# Notebook: an antibody Fv against a bacterial GNAT-family acetyltransferase

The surface covered by the binder is a mixed patch of the target. One helix supplies acidic and aromatic side chains, a second helix ends in a lysine and a cysteine, and a nearby strand runs into a loop with a basic residue and a serine. The target is a bacterial acetyltransferase of the GNAT family, enzymes that move an acetyl group from acetyl-CoA onto a substrate. The binder is an antibody Fv, with a heavy chain (VH) and a light chain (VL).

The structures here, and every verdict of better or worse, are computed estimates of interface quality, and no experiment stands behind them.

Target sequence: MSNTARLTLSTPRLELVAATLEHICAEMEAPERLASLLNAQVEPGWPPGEYDRDAMEFFRERLQENRRESVGWYSWYAIQRASPVNPSILIGAGGYFGPPNETGEVEIGFSVMPGWQRLGYATEIAHALIEHAFADMRVKTVIAHAACGNVASRNVLEKCGFREVERDDSPDTRCFEIRRSEP

Starting binder: VH: EVQLVESGAEVKKPGSSVKVSCMASGGSINDYAFSWVRQAPGQGLEWMGGILAKYLLTNYAQKFQGRVTITADASTSTVYMELSSLRSEDTAVYYCARSPNELATLDDVKGMGVWGQGTTVTVSS VL: QSALTQPASLSGSPGQSITISCSGSSSDDGDLDSVSWYQQHPGKAPKLIIYDDSKRPSGVSDRLSGSKSGTTASLTISGLQAEDEADYYCSSKEALLRFVFGGGTKLTVL

In silico complex, binder last:
């Protein structure tokens, strides 16, 4: 019951909840502990695709190092809100790989559980993350990476207004960006 | 009731640029998206580009990428479209139009509900 | 790139119903997204008559209705009247801040 401020973003179908250290630790321990903290169902096979164990360890380390002001610049849980016929359910994750850097750049990522794909949820998550990022005046550019063969992710990024850019640290991955128009 | 008031007609020479303005009466432009749409004589509507003024996010039709620039000035409630390297086929009426902020609503994009009166741009030598 | 296909012209008699089609490319395997329809009388700016596939703005007659199935959208005008004589354009959303128009349909009421 204790009133701890949860950082959330609302979309038409989703509640996005910023992960805290407690969430990540519970998630890494057992899915039912995460389900209890989120008050939402967590289906077998969590976590989805690119949101894997390595990603959770990265977020845990960053949130351990950090003061509370870093919450909201890492992982976010995407929860489909309950309706009269369905309970709340965790359908995916999205978020950032840290706060804006010295040039005003943030990177986003997102993953949707297989049973929830191709229903527009990835686009909905991405839109929320883009708007939230650009509401911070430090942010000049949002970037994302997609594997060359990942047509679904590339289509979502293009639909969200990203453009592919040259930034090759890996020949198998392409970088995409959306930038503020300048005064 | 909001109105979009565009700048007056222009006559331009090939190779020059034109900048058309669109002033929104009765409200802030920061809560909306704005599009520029043109119509050549006897032809259909052609979407050129758009801006979400609050964040200065833009997108352009591929045909116009590199020639069109859309900007906004919230202090004057005005959106601008500049088209460079003009040719005779750019002779058209240029409309501005207002639509909802797409980032805030994913399931209900209400289209372009408010239109300016149109600005005639004539490109001739 | 992707273009929306509409018939160039249609005609009908007063009191009839007509349907204007709007088709996207099926080769992209993409359904039309957020279809809108615009009516344009000669010398006037376009007017939004249908948005979000089937919704009508306030003040638009219920004689006008929109529907969408996959890559095809339709505007139906029932009980045709002389004032319905106009050009009609469909539009769909391609991406954030990006739309595409159909080529337009000239509707004549005879």
């Amino acid at each position: 019951m204790s009133n701890t401020a949860r950082l959330t973003l609302s979309t038409p179908r989703l509640e996005l909840v910023a992960a805290t250290l407690e969430h990540i630790c519970a998630e890494m321990e057992a899915p039912e502990r995460l389900a209890s903290l989120l008050n939402a169902q967590v289906e077998p096979g969590w976590p989805p695709g690119e949101y894997d164990r390595d990603a959770m360890e990265f977020f845990r380390e960053r949130l351990q190092e950090n003061r509370r002001e870093s919450v909201g610049w890492y992982s976010w849980y995407a929860i489909q809100r309950a309706s009269p016929v369905n309970p709340s359910i965790l359908i995916g994750a999205g978020g950032y790989f840290g706060p804006p850097n010295e040039t005003g750049e943030v990177e986003i990522g997102f993953s949707v559980m297989p049973g929830w794909q191709r229903l527009g949820y990835a686009t909905e998550i991405a839109h929320a993350l883009i708007e939230h990022a650009f509401a911070d005046m430090r942010v000049k550019t949002v970037i994302a990476h997609a594997a060359c063969g990942n047509v679904a992710s590339r289509n979502v990024l293009e639909k969200c207004g990203f453009r592919e850019v040259e930034r090759d640290d890996s020949p198998d991955t392409r970088c995409f960006e959306i930038r503020r128009s300048e005064p | 009731e909001v109105q979009l008031v565009e700048s007056g007609a222009e006559v331009k020479k090939p190779g020059s640029s034109v900048k058309v303005s669109c002033m929104a009466s009765g409200g802030s432009i920061n809560d909306y998206a704005f599009s520029w749409v043109r119509q050549a004589p006897g032809q259909g509507l052609e979407w050129m580009g758009g801006i979400l003024a609050k964040y200065l996010l833009t997108n352009y039709a591929q045909k116009f990428q590199g020639r069109v620039t859309i900007t906004a000035d919230a202090s004057t409630s005005t959106v601008y479209m500049e088209l460079s390297s003009l040719r005779s086929e750019d002779t058209a009426v240029y409309y501005c139009a207002r639509s909802p902020n797409e980032l805030a609503t994913l399931d209900d994009v209400k289209g372009m509900g408010v239109w300016g009166q149109g600005t005639t741009v004539t490109v001739s030598s | 790139q992707s273009a929306l296909t509409q018939p160039a012209s249609l005609s009908g008699s007063p009191g009839q119903s007509i349907t204007i089609s709007c088709s996207g490319s099926s080769s992209d395997d993409g359904d039309l997204d957020s279809v809108s329809w615009y009516q344009q009388h000669p010398g006037k700016a376009p007017k939004l008559i249908i948005y979000d596939d089937s919704k009508r703005p306030s003040g638009v007659s219920d004689r006008l209705s929109g529907s969408k199935s996959g890559t095809t959208a339709s505007l139906t005008i029932s009980g045709l009247q002389a004032e319905d004589e106009a050009d009609y354009y469909c539009s769909s959303k391609e991406a954030l801040l990006r739309f595409v128009f159909g080529g337009g349909t000239k509707l004549t009421v005879l």

Residues are numbered sequentially along each chain, not by an antibody scheme. In the starting model, VH Y55 hydrogen-bonded to target E131 and lay against F134 and A135. Beside it in CDR-H2, L56 paired backbone to backbone with S181, and L57 sat against F134, I178 and R180. From CDR-H3, N101 hydrogen-bonded to E131, L103 met H127 and E131, and L106 met P12, E124 and H127. VL covered the second helix: A95 touched K159, while L96 paired with the K159 backbone and rested on C160. This design was the first parent.

## 1. VH L56E with VH L57M

The first candidate carried two neighboring CDR-H2 replacements, L56E and L57M. It was predicted to bind far worse than the parent, which stayed in place. In the parent, L56 held S181 through a backbone pairing and L57 covered F134, I178 and R180. The model gave no trustworthy placement for E56 or M57. E56 brought a charge to a position that had been nonpolar, which may have hurt, but the pair cannot be separated.

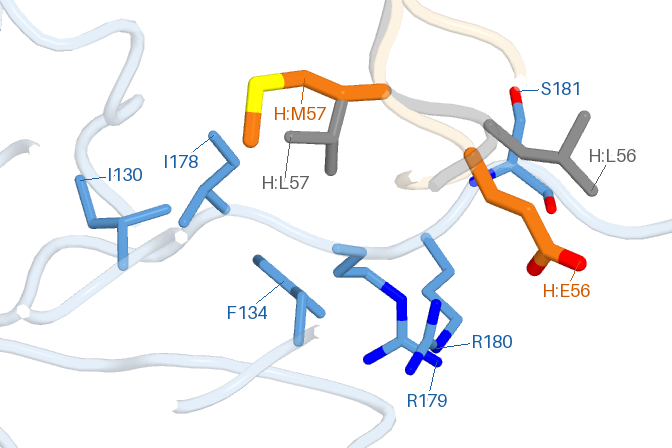
The parent's side chains (gray) and the replacements VH L56E and L57M (orange), laid onto the parent's pose, near target residues F134, I178, R180 and S181 (blue). Only one of the repeated predictions is pictured each time, with dashes for its possible hydrogen bonds; the text goes by what most predictions agree on, which may be fewer bonds.

## 2. VH T58Y with VL L96G

This candidate joined T58Y in CDR-H2 to L96G in CDR-L3. The prediction was again far worse, and the parent was kept. T58 had made only slight contact with R163 and S181, whereas L96 paired with the K159 backbone and covered C160. Neither new residue could be placed reliably. Glycine has no side chain to cover C160, a likely part of the loss, though the much larger Y58 may share the blame.

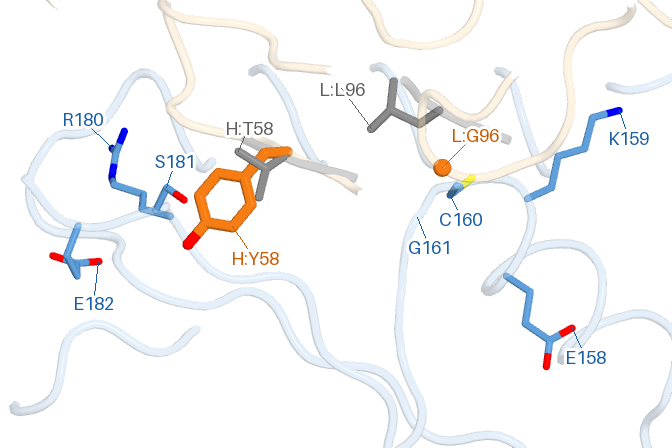
VH T58Y and VL L96G laid onto the parent's pose, with target residues K159, C160, R180 and S181 among those drawn.

## 3. VH E102D

Here a single CDR-H3 replacement, E102D, kept the negative charge but shortened the side chain. The candidate was predicted to bind far worse and was dropped. E102 had only grazed H127 in the parent, and D102 had no dependable position in the new model. The shorter reach may matter, yet so slight a contact does not explain so large a drop.

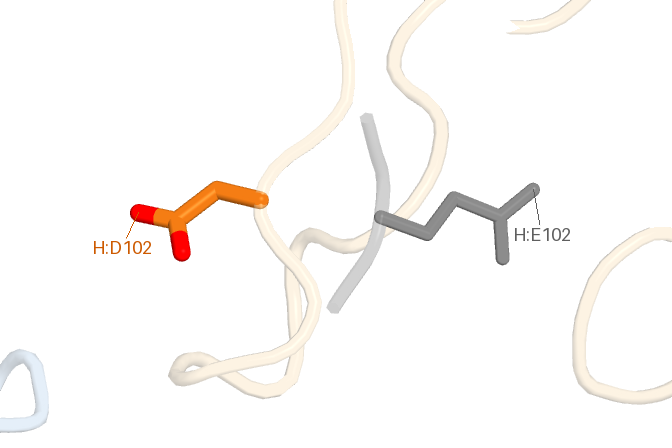
VH E102D laid onto the parent's pose, with no target residue close enough to be drawn.

## 4. VH E102T with VH L103W

Two adjacent CDR-H3 residues changed together: E102T removed a charge, and L103W put a large aromatic ring in place of leucine. Predicted binding fell far below the parent's, so neither replacement was carried forward. L103 had lain against H127 and E131, with E102 just reaching H127. The model was unsure where T102 and W103 belonged. Tryptophan's extra bulk may have been hard to fit there, but the contribution of T102 is unknown.

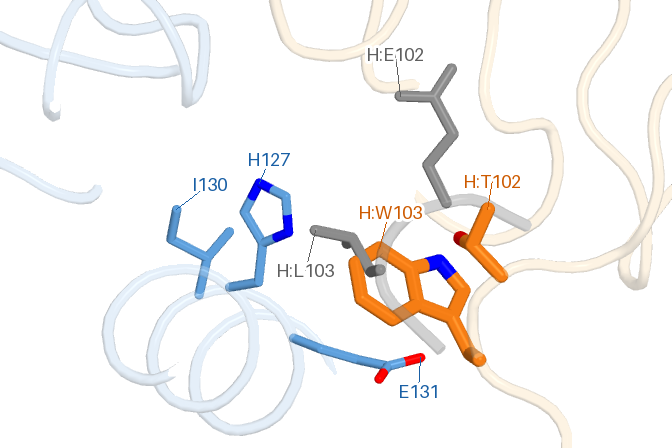
VH E102T and L103W laid onto the parent's pose, with target residues H127, I130 and E131.

## 5. VH L56A with VL A95H

The fifth candidate combined L56A in CDR-H2 with A95H in CDR-L3. It too was predicted to bind far worse, leaving the parent unchanged. L56 had its backbone pairing and side-chain contact with S181, and A95 was a small residue resting on K159. No clear interface emerged for A56 or H95. Histidine is much larger than alanine and may have crowded the K159 side, although the L56A change could equally have contributed.

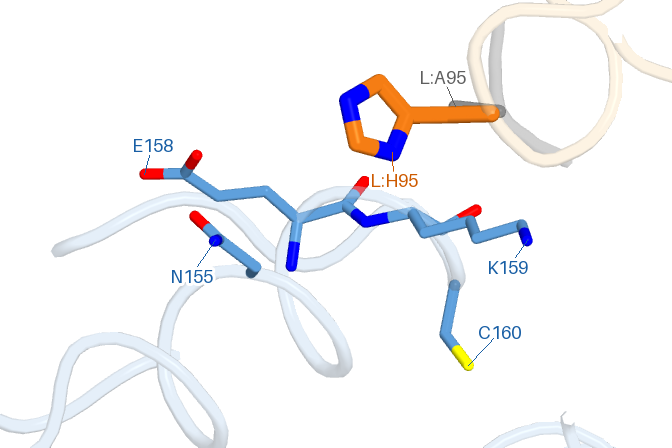
VL A95H laid onto the parent's pose, with target residues N155, E158, K159 and C160.

## 6. VL D33T with VL A95L

Both replacements were in VL: D33T in CDR-L1 and A95L in CDR-L3. The candidate was expected to bind far worse than the parent, which therefore remained. D33 had lightly touched K159, the same target residue that A95 rested on. T33 and L95 were left without a convincing placement. D33T took away a negative charge near a positive lysine, a plausible cost, but the larger L95 changed at the same time.

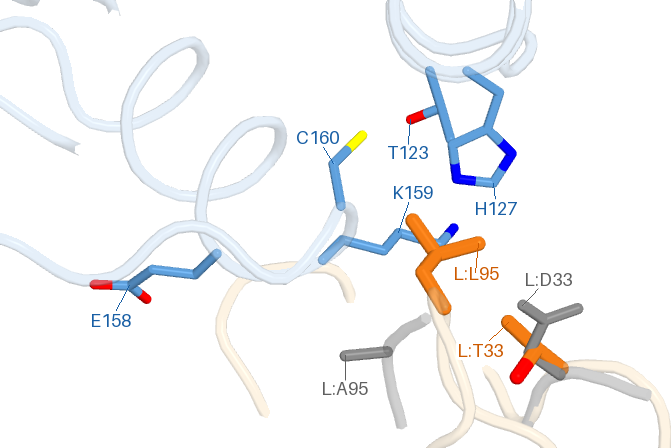
VL D33T and A95L laid onto the parent's pose, with target residues H127, E158, K159 and C160 among those drawn.

## 7. VH L57F with VH L103K

This candidate replaced a leucine in each of two VH loops, with L57F in CDR-H2 and L103K in CDR-H3. It was predicted to bind far worse, and the parent stood. L57 had covered F134, I178 and R180; L103 had covered H127 and E131. Neither F57 nor K103 settled credibly against the target. Lysine's positive charge might have been expected to suit E131, so the loss of a nonpolar side chain at 103 may have mattered more. L57F could also be responsible.

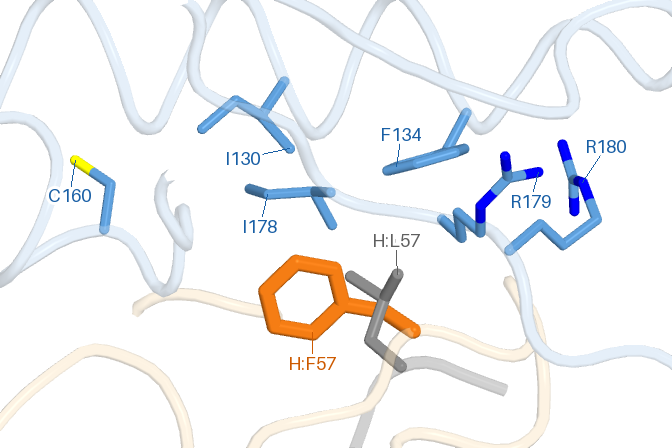
VH L57F, with target residues I130, F134, I178 and R180 among those drawn.

## 8. VL L96I

A single CDR-L3 replacement, L96I, exchanged one nonpolar side chain for another of the same size. The candidate was predicted to bind worse, a plain drop rather than a large one, and L96 was retained. In the parent this residue paired with the K159 backbone and covered C160. The position of I96 was too uncertain to read its contacts. Isoleucine branches closer to the backbone, so shape, rather than polarity, may be the issue.

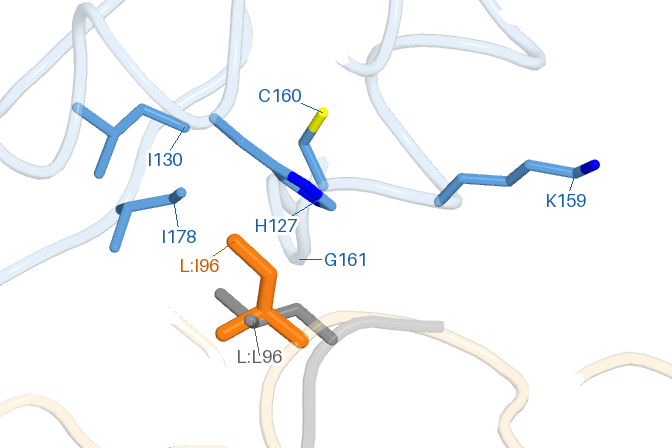
VL L96I, with target residues H127, K159, C160 and G161 among those drawn.

## 9. VH L57F with VL L96P

L57F appeared again, this time with L96P in CDR-L3. Predicted binding was far worse, and neither change entered the parent. The contacts at stake were those of L57 with F134, I178 and R180, and those of L96 with K159 and C160. The model could not fix F57 or P96 in place. Proline's ring restricts the backbone, which may have disturbed the pairing with K159, but L57F leaves the cause open.

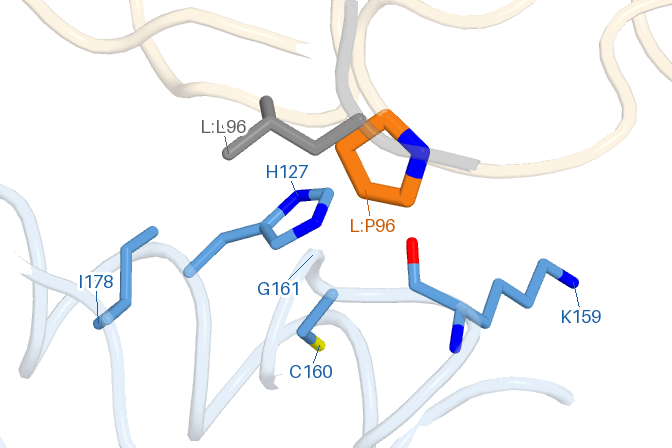
VL L96P laid onto the parent's pose, with target residues H127, K159, C160, G161 and I178.

## 10. VH L106Y

One CDR-H3 replacement, L106Y, introduced an aromatic ring with a polar hydroxyl. This candidate was predicted to bind far worse than the parent, which was kept. L106 had been in contact with P12, E124 and H127. Y106 found no position the model could support. The larger, more polar side chain may not have suited a place filled by leucine.

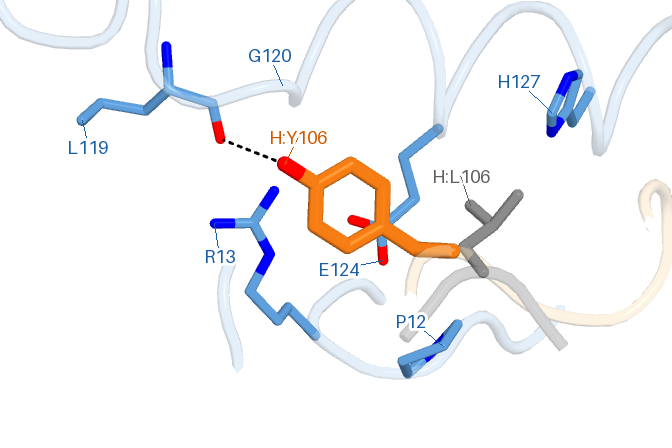
VH L106Y, with target residues P12, R13, E124 and H127 among those drawn.

## 11. VH L56P

L56P, a single replacement, put proline in the middle of CDR-H2. It was predicted to bind far better and became the new parent, with P56 carried forward. P56 kept both the backbone pairing and the side-chain contact with S181 that L56 had made. Around it the binder shifted: K54 gained a salt bridge with E131, and T58 gained hydrogen bonds to S181 from both its backbone and its side chain. N101 lost its hydrogen bond to E131. Proline's rigidity may have helped hold the loop in a favorable shape.

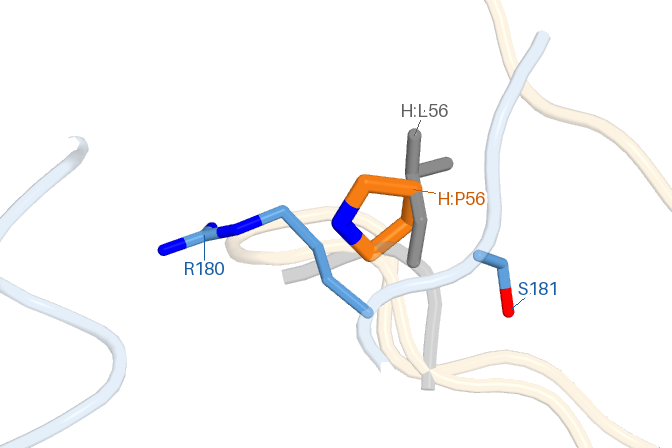
VH L56P, with target residues R180 and S181.

## 12. VL L96I

L96I was tried once more, now beside P56. The candidate was predicted to bind far worse than the new parent, so L96 stayed. L96 still paired with the K159 backbone and covered C160 before the change, and I96 again lacked a reliable placement. The different branching remains a possible reason, and the improved VH loop did not make isoleucine acceptable.

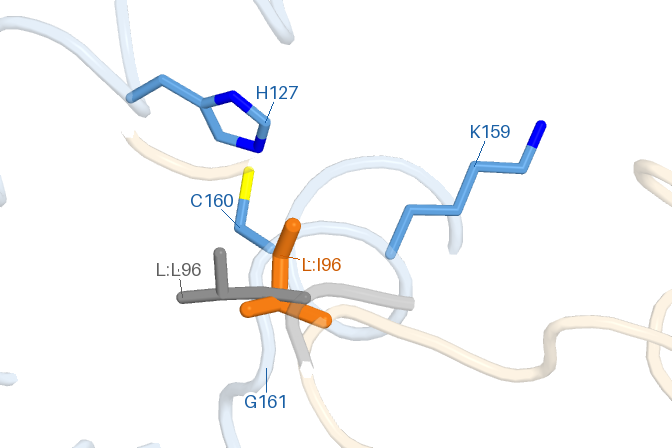
VL L96I, with target residues H127, K159, C160 and G161.

## 13. VH L57E with VL L96F

This candidate paired L57E in CDR-H2 with L96F in CDR-L3. It was predicted to bind far worse, and the parent did not change. Since the shift in pose, L57 had rested on F134 alone, while L96 kept its contacts with K159 and C160. The model offered no firm location for E57 or F96. A charged side chain is a poor match for the aromatic F134, which may explain part of the result; L96F may explain the rest.

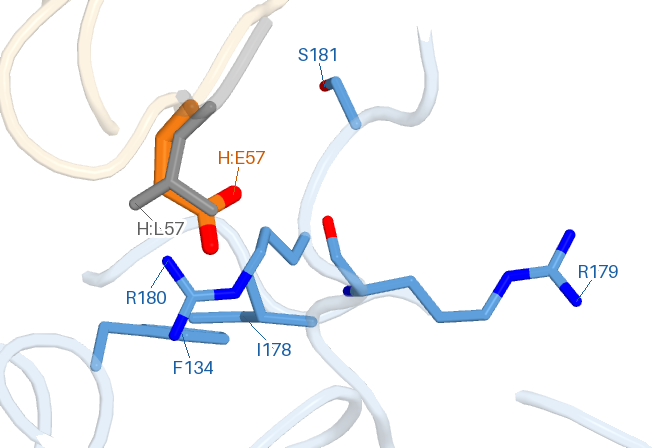
VH L57E laid onto the parent's pose, with target residues F134, I178, R180 and S181 among those drawn.

## 14. VH T105S with VH V109I

Two conservative CDR-H3 replacements came together, T105S and V109I. The candidate was predicted to bind better, and both joined the parent. Neither T105 nor V109 had a lasting contact with the target. Afterward S105 just brushed P12, and I109 still had no steady contact. These contacts do not account for the gain, nor do they show which replacement produced it.

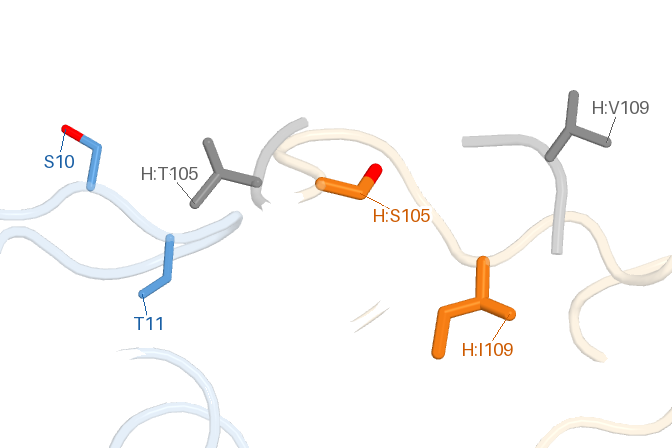
VH T105S and V109I, with target residues S10 and T11.

## 15. VL D29E with VL A95S

The last candidate held two VL replacements, D29E in CDR-L1 and A95S in CDR-L3. It was predicted to bind better than the parent, and both were kept. A95 had only rested on K159. S95 kept that contact and added side-chain hydrogen bonds to the backbone of E158 and G161. E29, like D29, had no steady contact with the target. The small, polar serine offers a likely reason for the gain, though D29E was not tested separately.

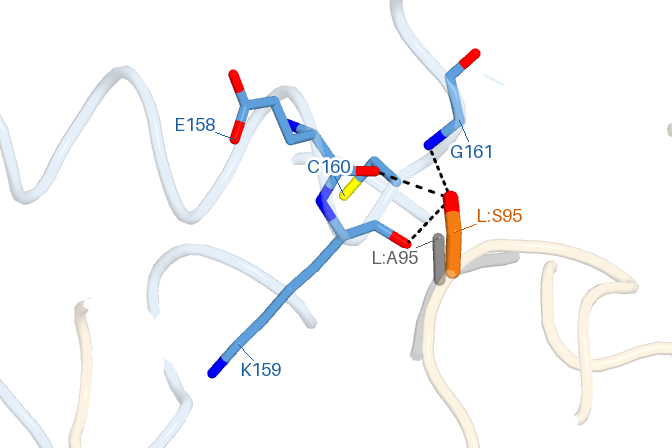
VL A95S, with target residues E158, K159, C160 and G161.

## The resulting design

Final binder: VH: EVQLVESGAEVKKPGSSVKVSCMASGGSINDYAFSWVRQAPGQGLEWMGGILAKYPLTNYAQKFQGRVTITADASTSTVYMELSSLRSEDTAVYYCARSPNELASLDDIKGMGVWGQGTTVTVSS VL: QSALTQPASLSGSPGQSITISCSGSSSDEGDLDSVSWYQQHPGKAPKLIIYDDSKRPSGVSDRLSGSKSGTTASLTISGLQAEDEADYYCSSKESLLRFVFGGGTKLTVL

The candidate from the fifteenth trial was the best overall, predicted to bind far better than the starting design. It carried L56P, T105S and V109I in VH, and D29E and A95S in VL.

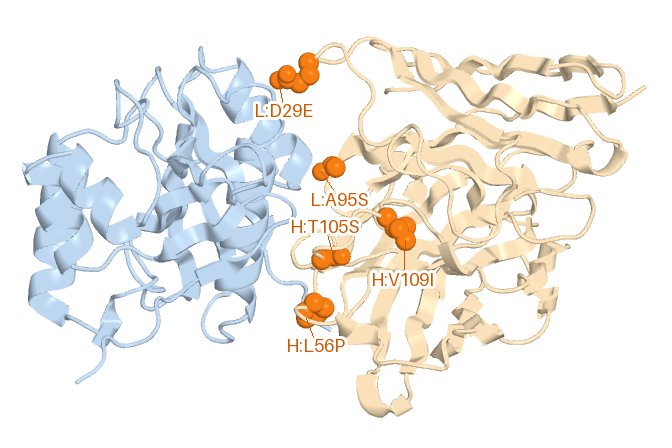
The whole final complex, with the target in pale blue, the binder in pale orange, and the side chains that differ from the start as orange spheres.

## What this target wants from a binder

The predictions favored a CDR-H2 that meets the acidic and aromatic helix and the S181 loop together. K54 supplied a positive charge for E131, and Y55 hydrogen-bonded to E131 while covering F134. P56 was the clearest single gain. At 57, leucine resting on F134 was favored; methionine, phenylalanine and glutamate all appeared in losing candidates, but always with a second replacement. T58 suited S181 through hydrogen bonds, and its one larger substitute, tyrosine, was tested only in a pair.

In CDR-H3, the final model placed L103 against H127, I130 and E131, and L106 against S10 and T11. Nonpolar leucine was favored at both, with firmer evidence at 106, where tyrosine failed alone. E102 lay on H127, and even the shorter aspartate was predicted to be costly.

On the second helix, L96 was best left as leucine: isoleucine failed alone in two parents, and glycine, proline and phenylalanine failed in pairs. At 95, the predictions favored a small residue able to hydrogen-bond, as serine did, over bulky histidine or leucine, although every test there included another change. The main things to avoid were added bulk at VL 95, loss of leucine at VL 96, and a charge in place of the leucine facing F134.